Designing a minibinder against a Pseudomonas DUF3077 protein

The target is a DUF3077 domain-containing protein from Pseudomonas, possibly just one domain of it. Its binding site is helical apart from Leu50, which sits in a loop, and is largely hydrophobic, with polar residues such as Gln54 and Asn78 toward its edges.

Target sequence: MTHTPNPDAPCHTSPIFLIAPDIDNHTLLEYACVSLASAKVMASDFARDLNGPQGHALLGIQQSIMLGELAVNRVLDNLDPP

The binder has 68 residues and meets this site with two helices.

Starting binder: MKEEKNGKEGERERTLLRIVANLLKEAAPLLYSIVSSLSDDKGKEKEKKKIEAIAKTLESVAEILLSI

All structures and binding changes here are computed by a model, not measured. Each mutant is made from, and compared with, the template, meaning the best design so far. Mutations always refer to the binder.

Is L17M a good or a bad idea for binding? Leu17, in the binder's first helix, rests against the target's Val75.

Result: A bad idea, as predicted binding drops. Methionine keeps the Val75 contact and adds the target's Ala71, so the contacts alone do not explain the loss.

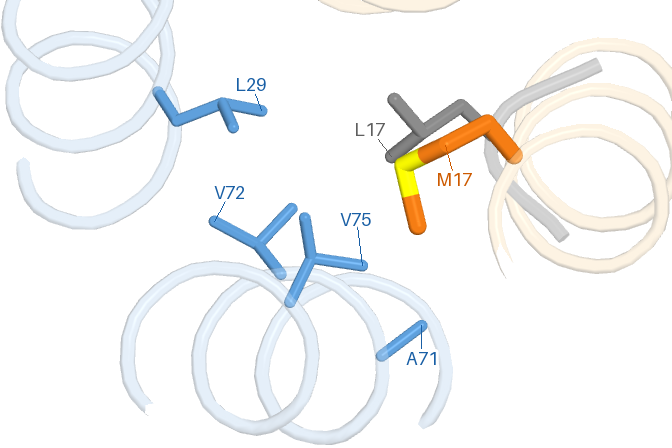
L17M beside the target's Leu29, Ala71, Val72 and Val75, with the old side chain gray, the new one orange and target residues blue. Dashes in these pictures mark polar contacts in a single prediction; the text counts only contacts that most of the models share.

Is E47L/L65E bad news for binding? Both sit in the second helix, Glu47 against the target's Phe46 and Leu65 against its Val72.

Result: Yes, predicted binding suffers badly, and the model cannot place the binder reliably. A charge facing hydrophobic Val72 is the likelier cause, though the two mutations are not tested separately.

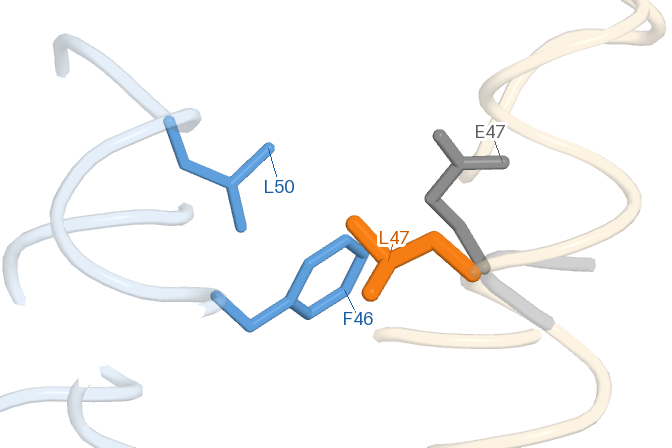
E47L overlaid on the template's pose, near the target's Phe46 and Leu50.

Could L16Q/L24F/L58F boost affinity? In the first helix, Leu16 grazes the target's Arg74 and Leu24 meets its Leu36. In the second, Leu58 lies against the target's Ile65.

Result: No, it is predicted to weaken binding sharply, and no dependable complex emerges. Two aromatic rings may be too bulky for the middle of the interface, but no single mutation can be blamed.

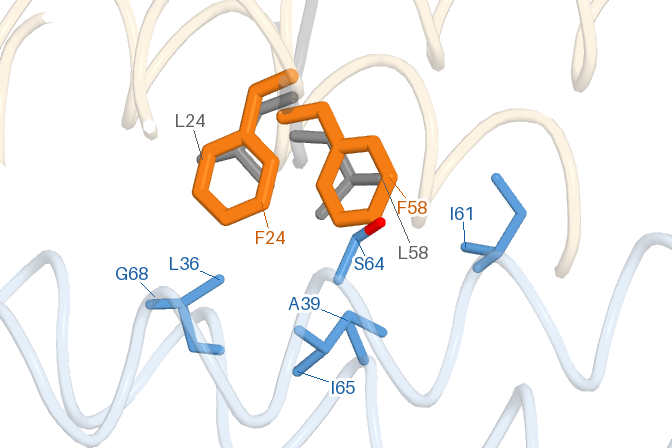
L24F and L58F among the target's Leu36, Ala39, Ile61, Ser64, Ile65 and Gly68.

Is L17F a good or a bad idea? It puts an aromatic ring where the binder's Leu17 touches the target's Val75.

Result: A bad idea, since modelled binding falls and the pose becomes uncertain. The space beside Val75 may suit an aliphatic chain better than a broad, rigid ring.

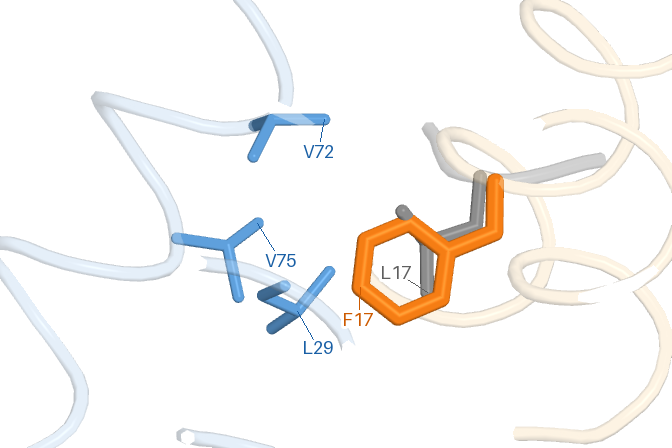
L17F beside the target's Leu29, Val72 and Val75.

Is E47M bad news for binding? The binder's Glu47 lies against the target's Phe46.

Result: No, it is good news, as predicted binding rises. Methionine keeps Phe46 and also reaches the target's Leu50. An uncharged, flexible chain probably suits these two hydrophobic neighbors better than a carboxylate. E47M joins the template.

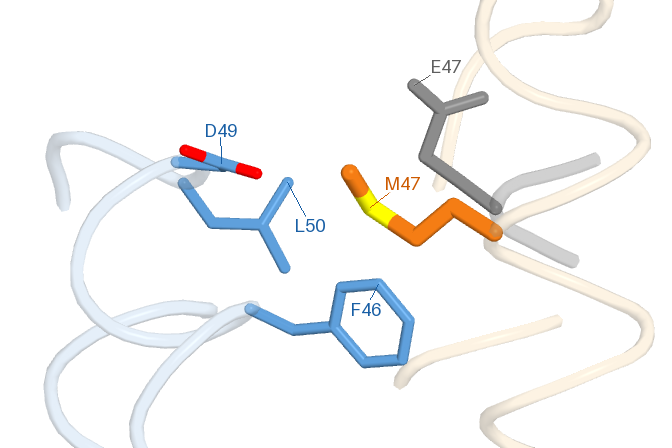
E47M with the target's Phe46, Asp49 and Leu50.

Could E9R strengthen binding? Glu9, early in the first helix, has no lasting contact with the target.

Result: No, predicted binding stays level. Arginine only brushes the target's Asn78, apparently too peripheral a spot for the charge reversal to matter. The template is unchanged.

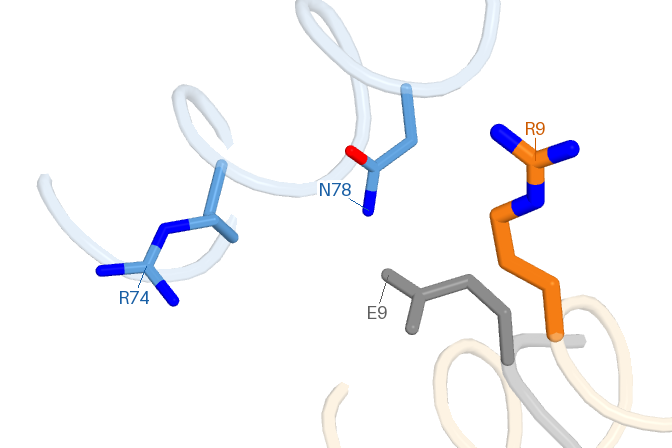
E9R near the target's Arg74 and Asn78.

Is I64P a good or a bad idea? Ile64, late in the second helix, sits against the target's Leu28 and Tyr31.

Result: A bad idea, with a steep fall in computed binding. Proline retains Leu28 but loses Tyr31, and the binder's neighboring Leu65 loses the target's Val72. Proline cannot donate a backbone hydrogen bond, so it probably distorts the end of the helix.

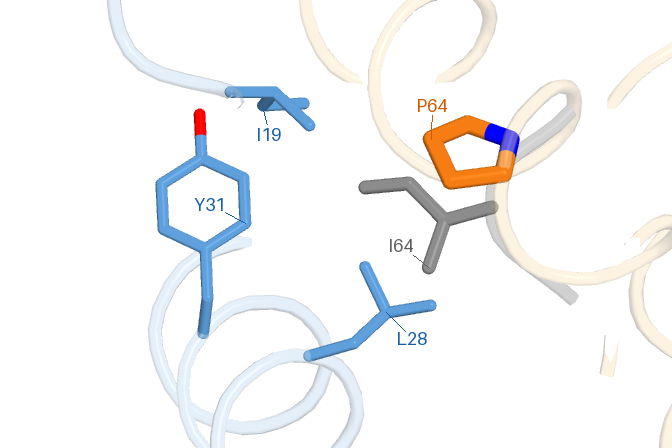
I64P with the target's Ile19, Leu28 and Tyr31.

Is I54H/I68N bad news for binding? Ile54, in the second helix, covers the target's Met42, Ala43 and Phe46. Ile68, the binder's last residue, touches the target's Asn25, Leu28 and Leu29.

Result: Yes, predicted binding is far weaker, with no trustworthy pose. Both mutations bring polar groups to mostly hydrophobic patches, and either or both could be responsible.

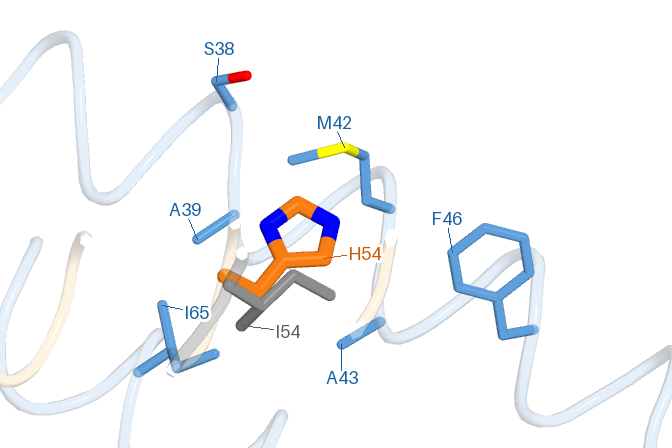
I54H overlaid on the template's pose, with the target's Ser38, Ala39, Met42, Ala43, Phe46 and Ile65.

Could L38K/V61R boost affinity? Leu38, at the end of the first helix, lightly touches the target's Leu50 and Gln54. Val61, in the second, nestles against its Ala32 and Leu36.

Result: No, expected binding drops heavily, and the model finds no convincing arrangement. A long, charged arginine seems ill suited to valine's small hydrophobic niche, although the lysine may contribute.

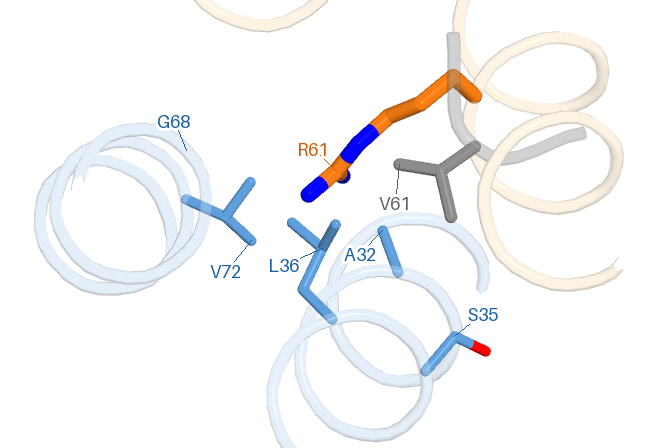
V61R overlaid on the template's pose, with the target's Ala32, Ser35, Leu36, Gly68 and Val72.

Is L17M a good or a bad idea on the template carrying Met47? Here the binder's Leu17 touches the target's Leu29 and Val75.

Result: Neither, as predicted binding holds steady. Methionine keeps Val75 and trades Leu29 for the target's Ala71 and Val72. The contacts do not show why it fares differently this time, but it beats leucine in neither background, and Leu17 stays.

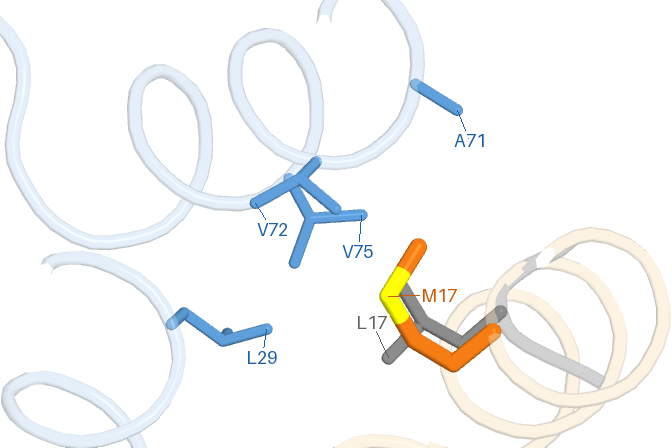
L17M among the target's Leu29, Ala71, Val72 and Val75.

Is L16T/A27L bad news for binding? In the first helix, Leu16 now contacts the target's Ala71, and Ala27 contacts its Ile61.

Result: No, modelled binding improves. Thr16 touches the target's Val75 instead, while Leu27 keeps Ile61 and extends to the target's Ser64. Leucine plausibly fills space that alanine leaves empty, but the gain belongs to the pair. Both enter the template.

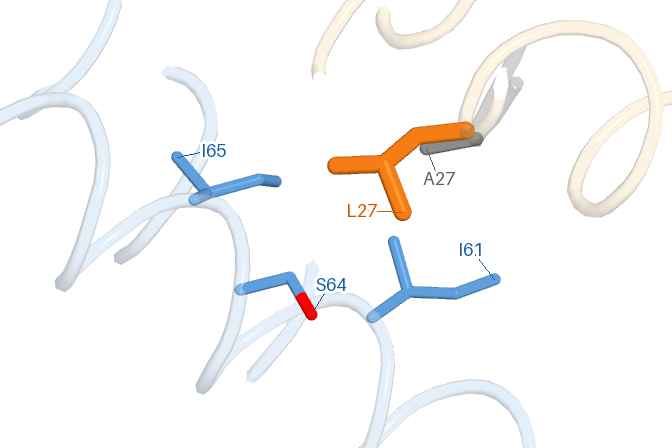
A27L with the target's Ile61, Ser64 and Ile65.

Could E3N/K49R/I54L strengthen binding? Glu3, in the binder's opening loop, and Lys49, in its second helix, make no regular target contact. Ile54 lies on the target's Met42, Ala43 and Phe46.

Result: Yes, predicted binding rises. Leu54 keeps those partners and adds the target's Ala39, although the binder's Thr57 loses the target's Ser35. Asn3 and Arg49 stay clear of the target. Leucine branches farther from the backbone than isoleucine and may fit this patch better, though it is not tested alone. All three are carried forward.

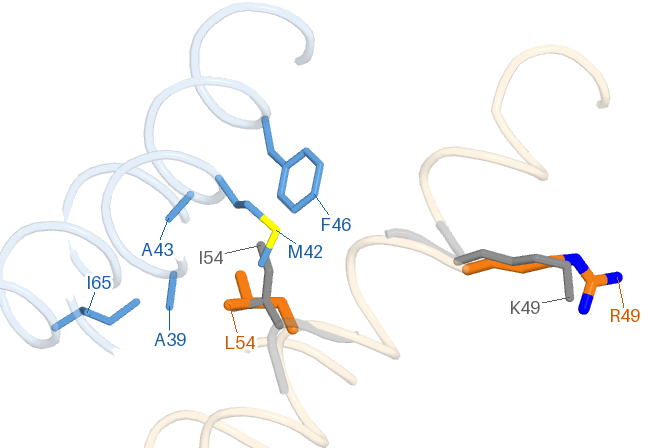
I54L and K49R, shown with the target's Ala39, Met42, Ala43, Phe46 and Ile65.

Is E9R/S60E a good or a bad idea? Neither Glu9 in the first helix nor Ser60 in the second steadily touches the target.

Result: Neither, with computed binding about the same. The new side chains also stay off the target, and their charges are presumably left to the solvent. The template stands.

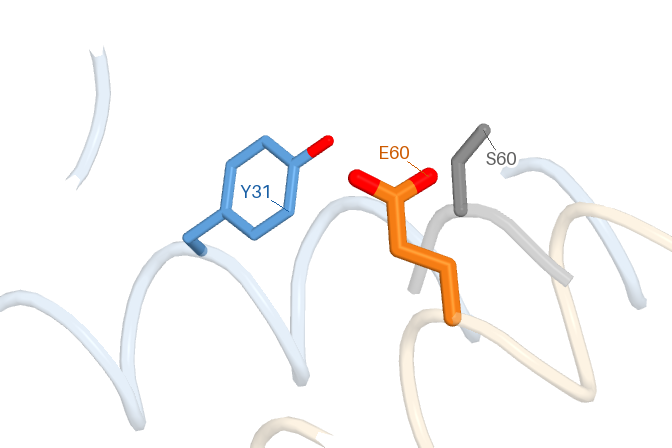
S60E near the target's Tyr31.

Is L38K/L58W bad news for binding? The binder's Leu38 rests on the target's Gln54, and the binder's Leu58 on the target's Ile65.

Result: Yes, predicted binding falls a long way, and the placement is unreliable. Both mutants with a ring at position 58 fare poorly, which suggests crowding. However, so do both containing L38K, so the cause remains open.

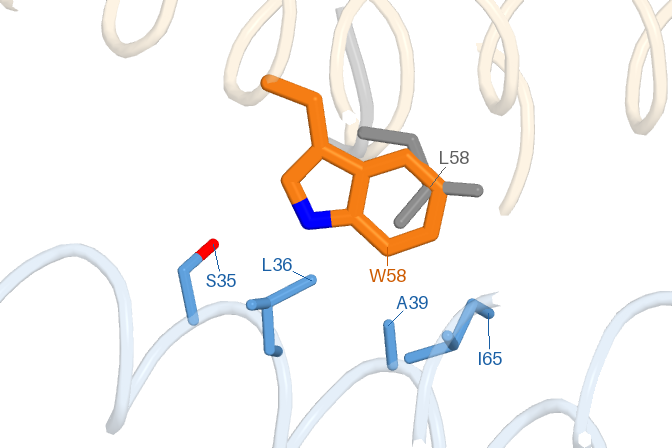
L58W with the target's Ser35, Leu36, Ala39 and Ile65.

Could S60E/L66E boost affinity? Ser60 and Leu66, both in the second helix, lack consistent target contacts.

Result: No, modelled binding stays level, and neither is kept. Glu60 just skims the target's Ile16, and Glu66 remains off the interface. Compare the earlier mutant containing L65E: the same substitution one position along is tolerated, probably because it does not face the hydrophobic site.

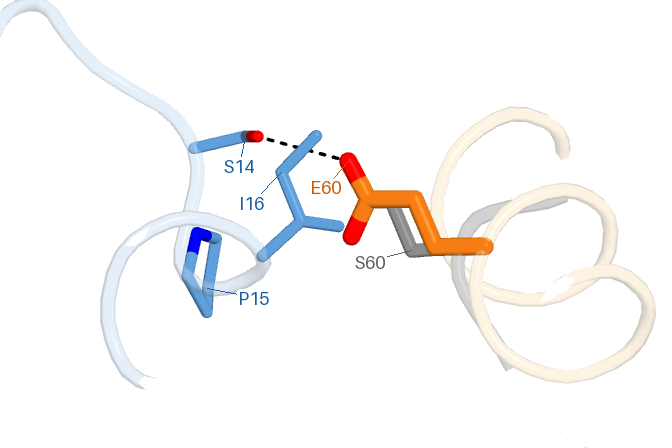
S60E near the target's Ser14, Pro15 and Ile16.

Is E9R/E13A/S60E a good or a bad idea? Glu9 and Ser60 sit off the interface. Glu13, in the first helix, touches the target's Val75 and Asn78 and hydrogen bonds to the latter.

Result: Neither, as expected binding hardly moves. Ala13 keeps Val75 but loses the hydrogen bond, Arg9 grazes Asn78, and Glu60 has no stable partner. Since E9R/S60E is also neutral, the bond seems to contribute little, perhaps because water can replace it. The template stays.

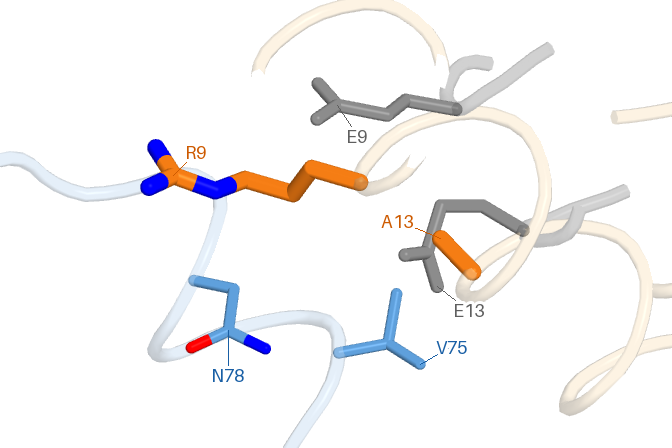
E13A and E9R with the target's Val75 and Asn78.

Is I34M/S37L/I51F bad news for binding? In the first helix, Ile34 meets the target's Gln54, Ala57 and Leu58, and Ser37 hydrogen bonds to that Gln54. In the second, Ile51 touches the target's Phe46.

Result: Yes, predicted binding weakens. Met34 keeps the same partners, and Phe51 adds the target's Leu50 and Leu58. However, Leu37 gives up the hydrogen bond and scarcely reaches Gln54, while the binder's Met47 loses its contact with the target's Asp49. The lost bond or crowding by the ring may outweigh the added packing.

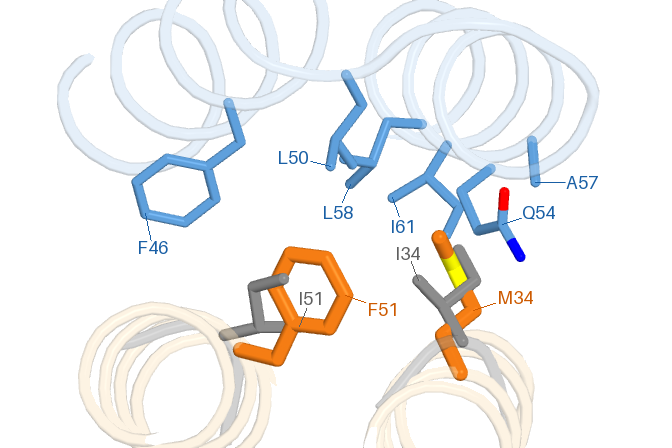
I34M and I51F with the target's Phe46, Leu50, Gln54, Ala57, Leu58 and Ile61.

Could G10A strengthen binding? Gly10, early in the first helix, makes no persistent contact with the target.

Result: No, computed binding stays level. Alanine generally favors a helix more than glycine does, but it also stays off the target, and it is not adopted.

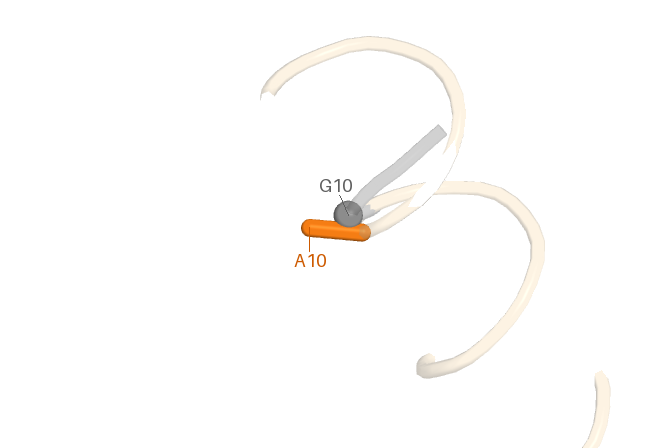
G10A, with no target residue close enough to be drawn.

The best design overall carries E3N/L16T/A27L/E47M/K49R/I54L. It is predicted to bind far better than the start, with a confidently modelled interface.

Final binder: MKNEKNGKEGERERTTLRIVANLLKELAPLLYSIVSSLSDDKGKEKMKRKIEALAKTLESVAEILLSI

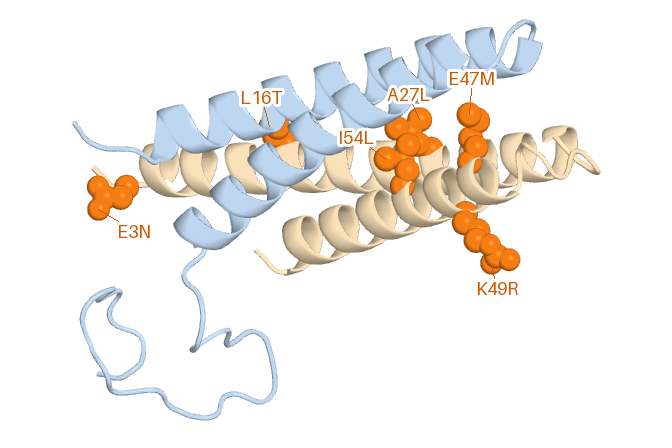
The whole final complex, with the target pale blue, the binder pale orange and side chains that differ from the start as orange spheres.

For this target, the predictions favor two helices presenting mostly medium-sized aliphatic side chains. In the first, Leu17 meets the target's Leu29 and Val75, Val20 its Gly68, and Leu24 its Leu36. Leu27 and Leu31 share the target's Ile61, and Ile34 covers its Ala57 and Leu58. At the edges, Ser37's hydrogen bond to the target's Gln54 may be worth keeping, whereas Glu13's to Asn78 appears dispensable.

In the second helix, the predictions favor methionine over glutamate at position 47, beside the target's Leu50, with Ile51 and Leu54 on the patch around its Phe46. Further along, Leu58 meets the target's Ile65, Val61 its Ala32 and Leu36, Ile64 its Leu28 and Tyr31, and Leu65 its Val72. The terminal Ile68 rests on the target's Leu28 and Leu29.

The clearest things to avoid, in these predictions, are phenylalanine at binder position 17 and proline at 64. Combined mutants also warn, less specifically, against rings at 24, 51 and 58 and charged or polar groups at 38, 54, 61, 65 and 68. The substitutions tried at 9, 10, 60 and 66, off the main interface, leave predicted binding about the same.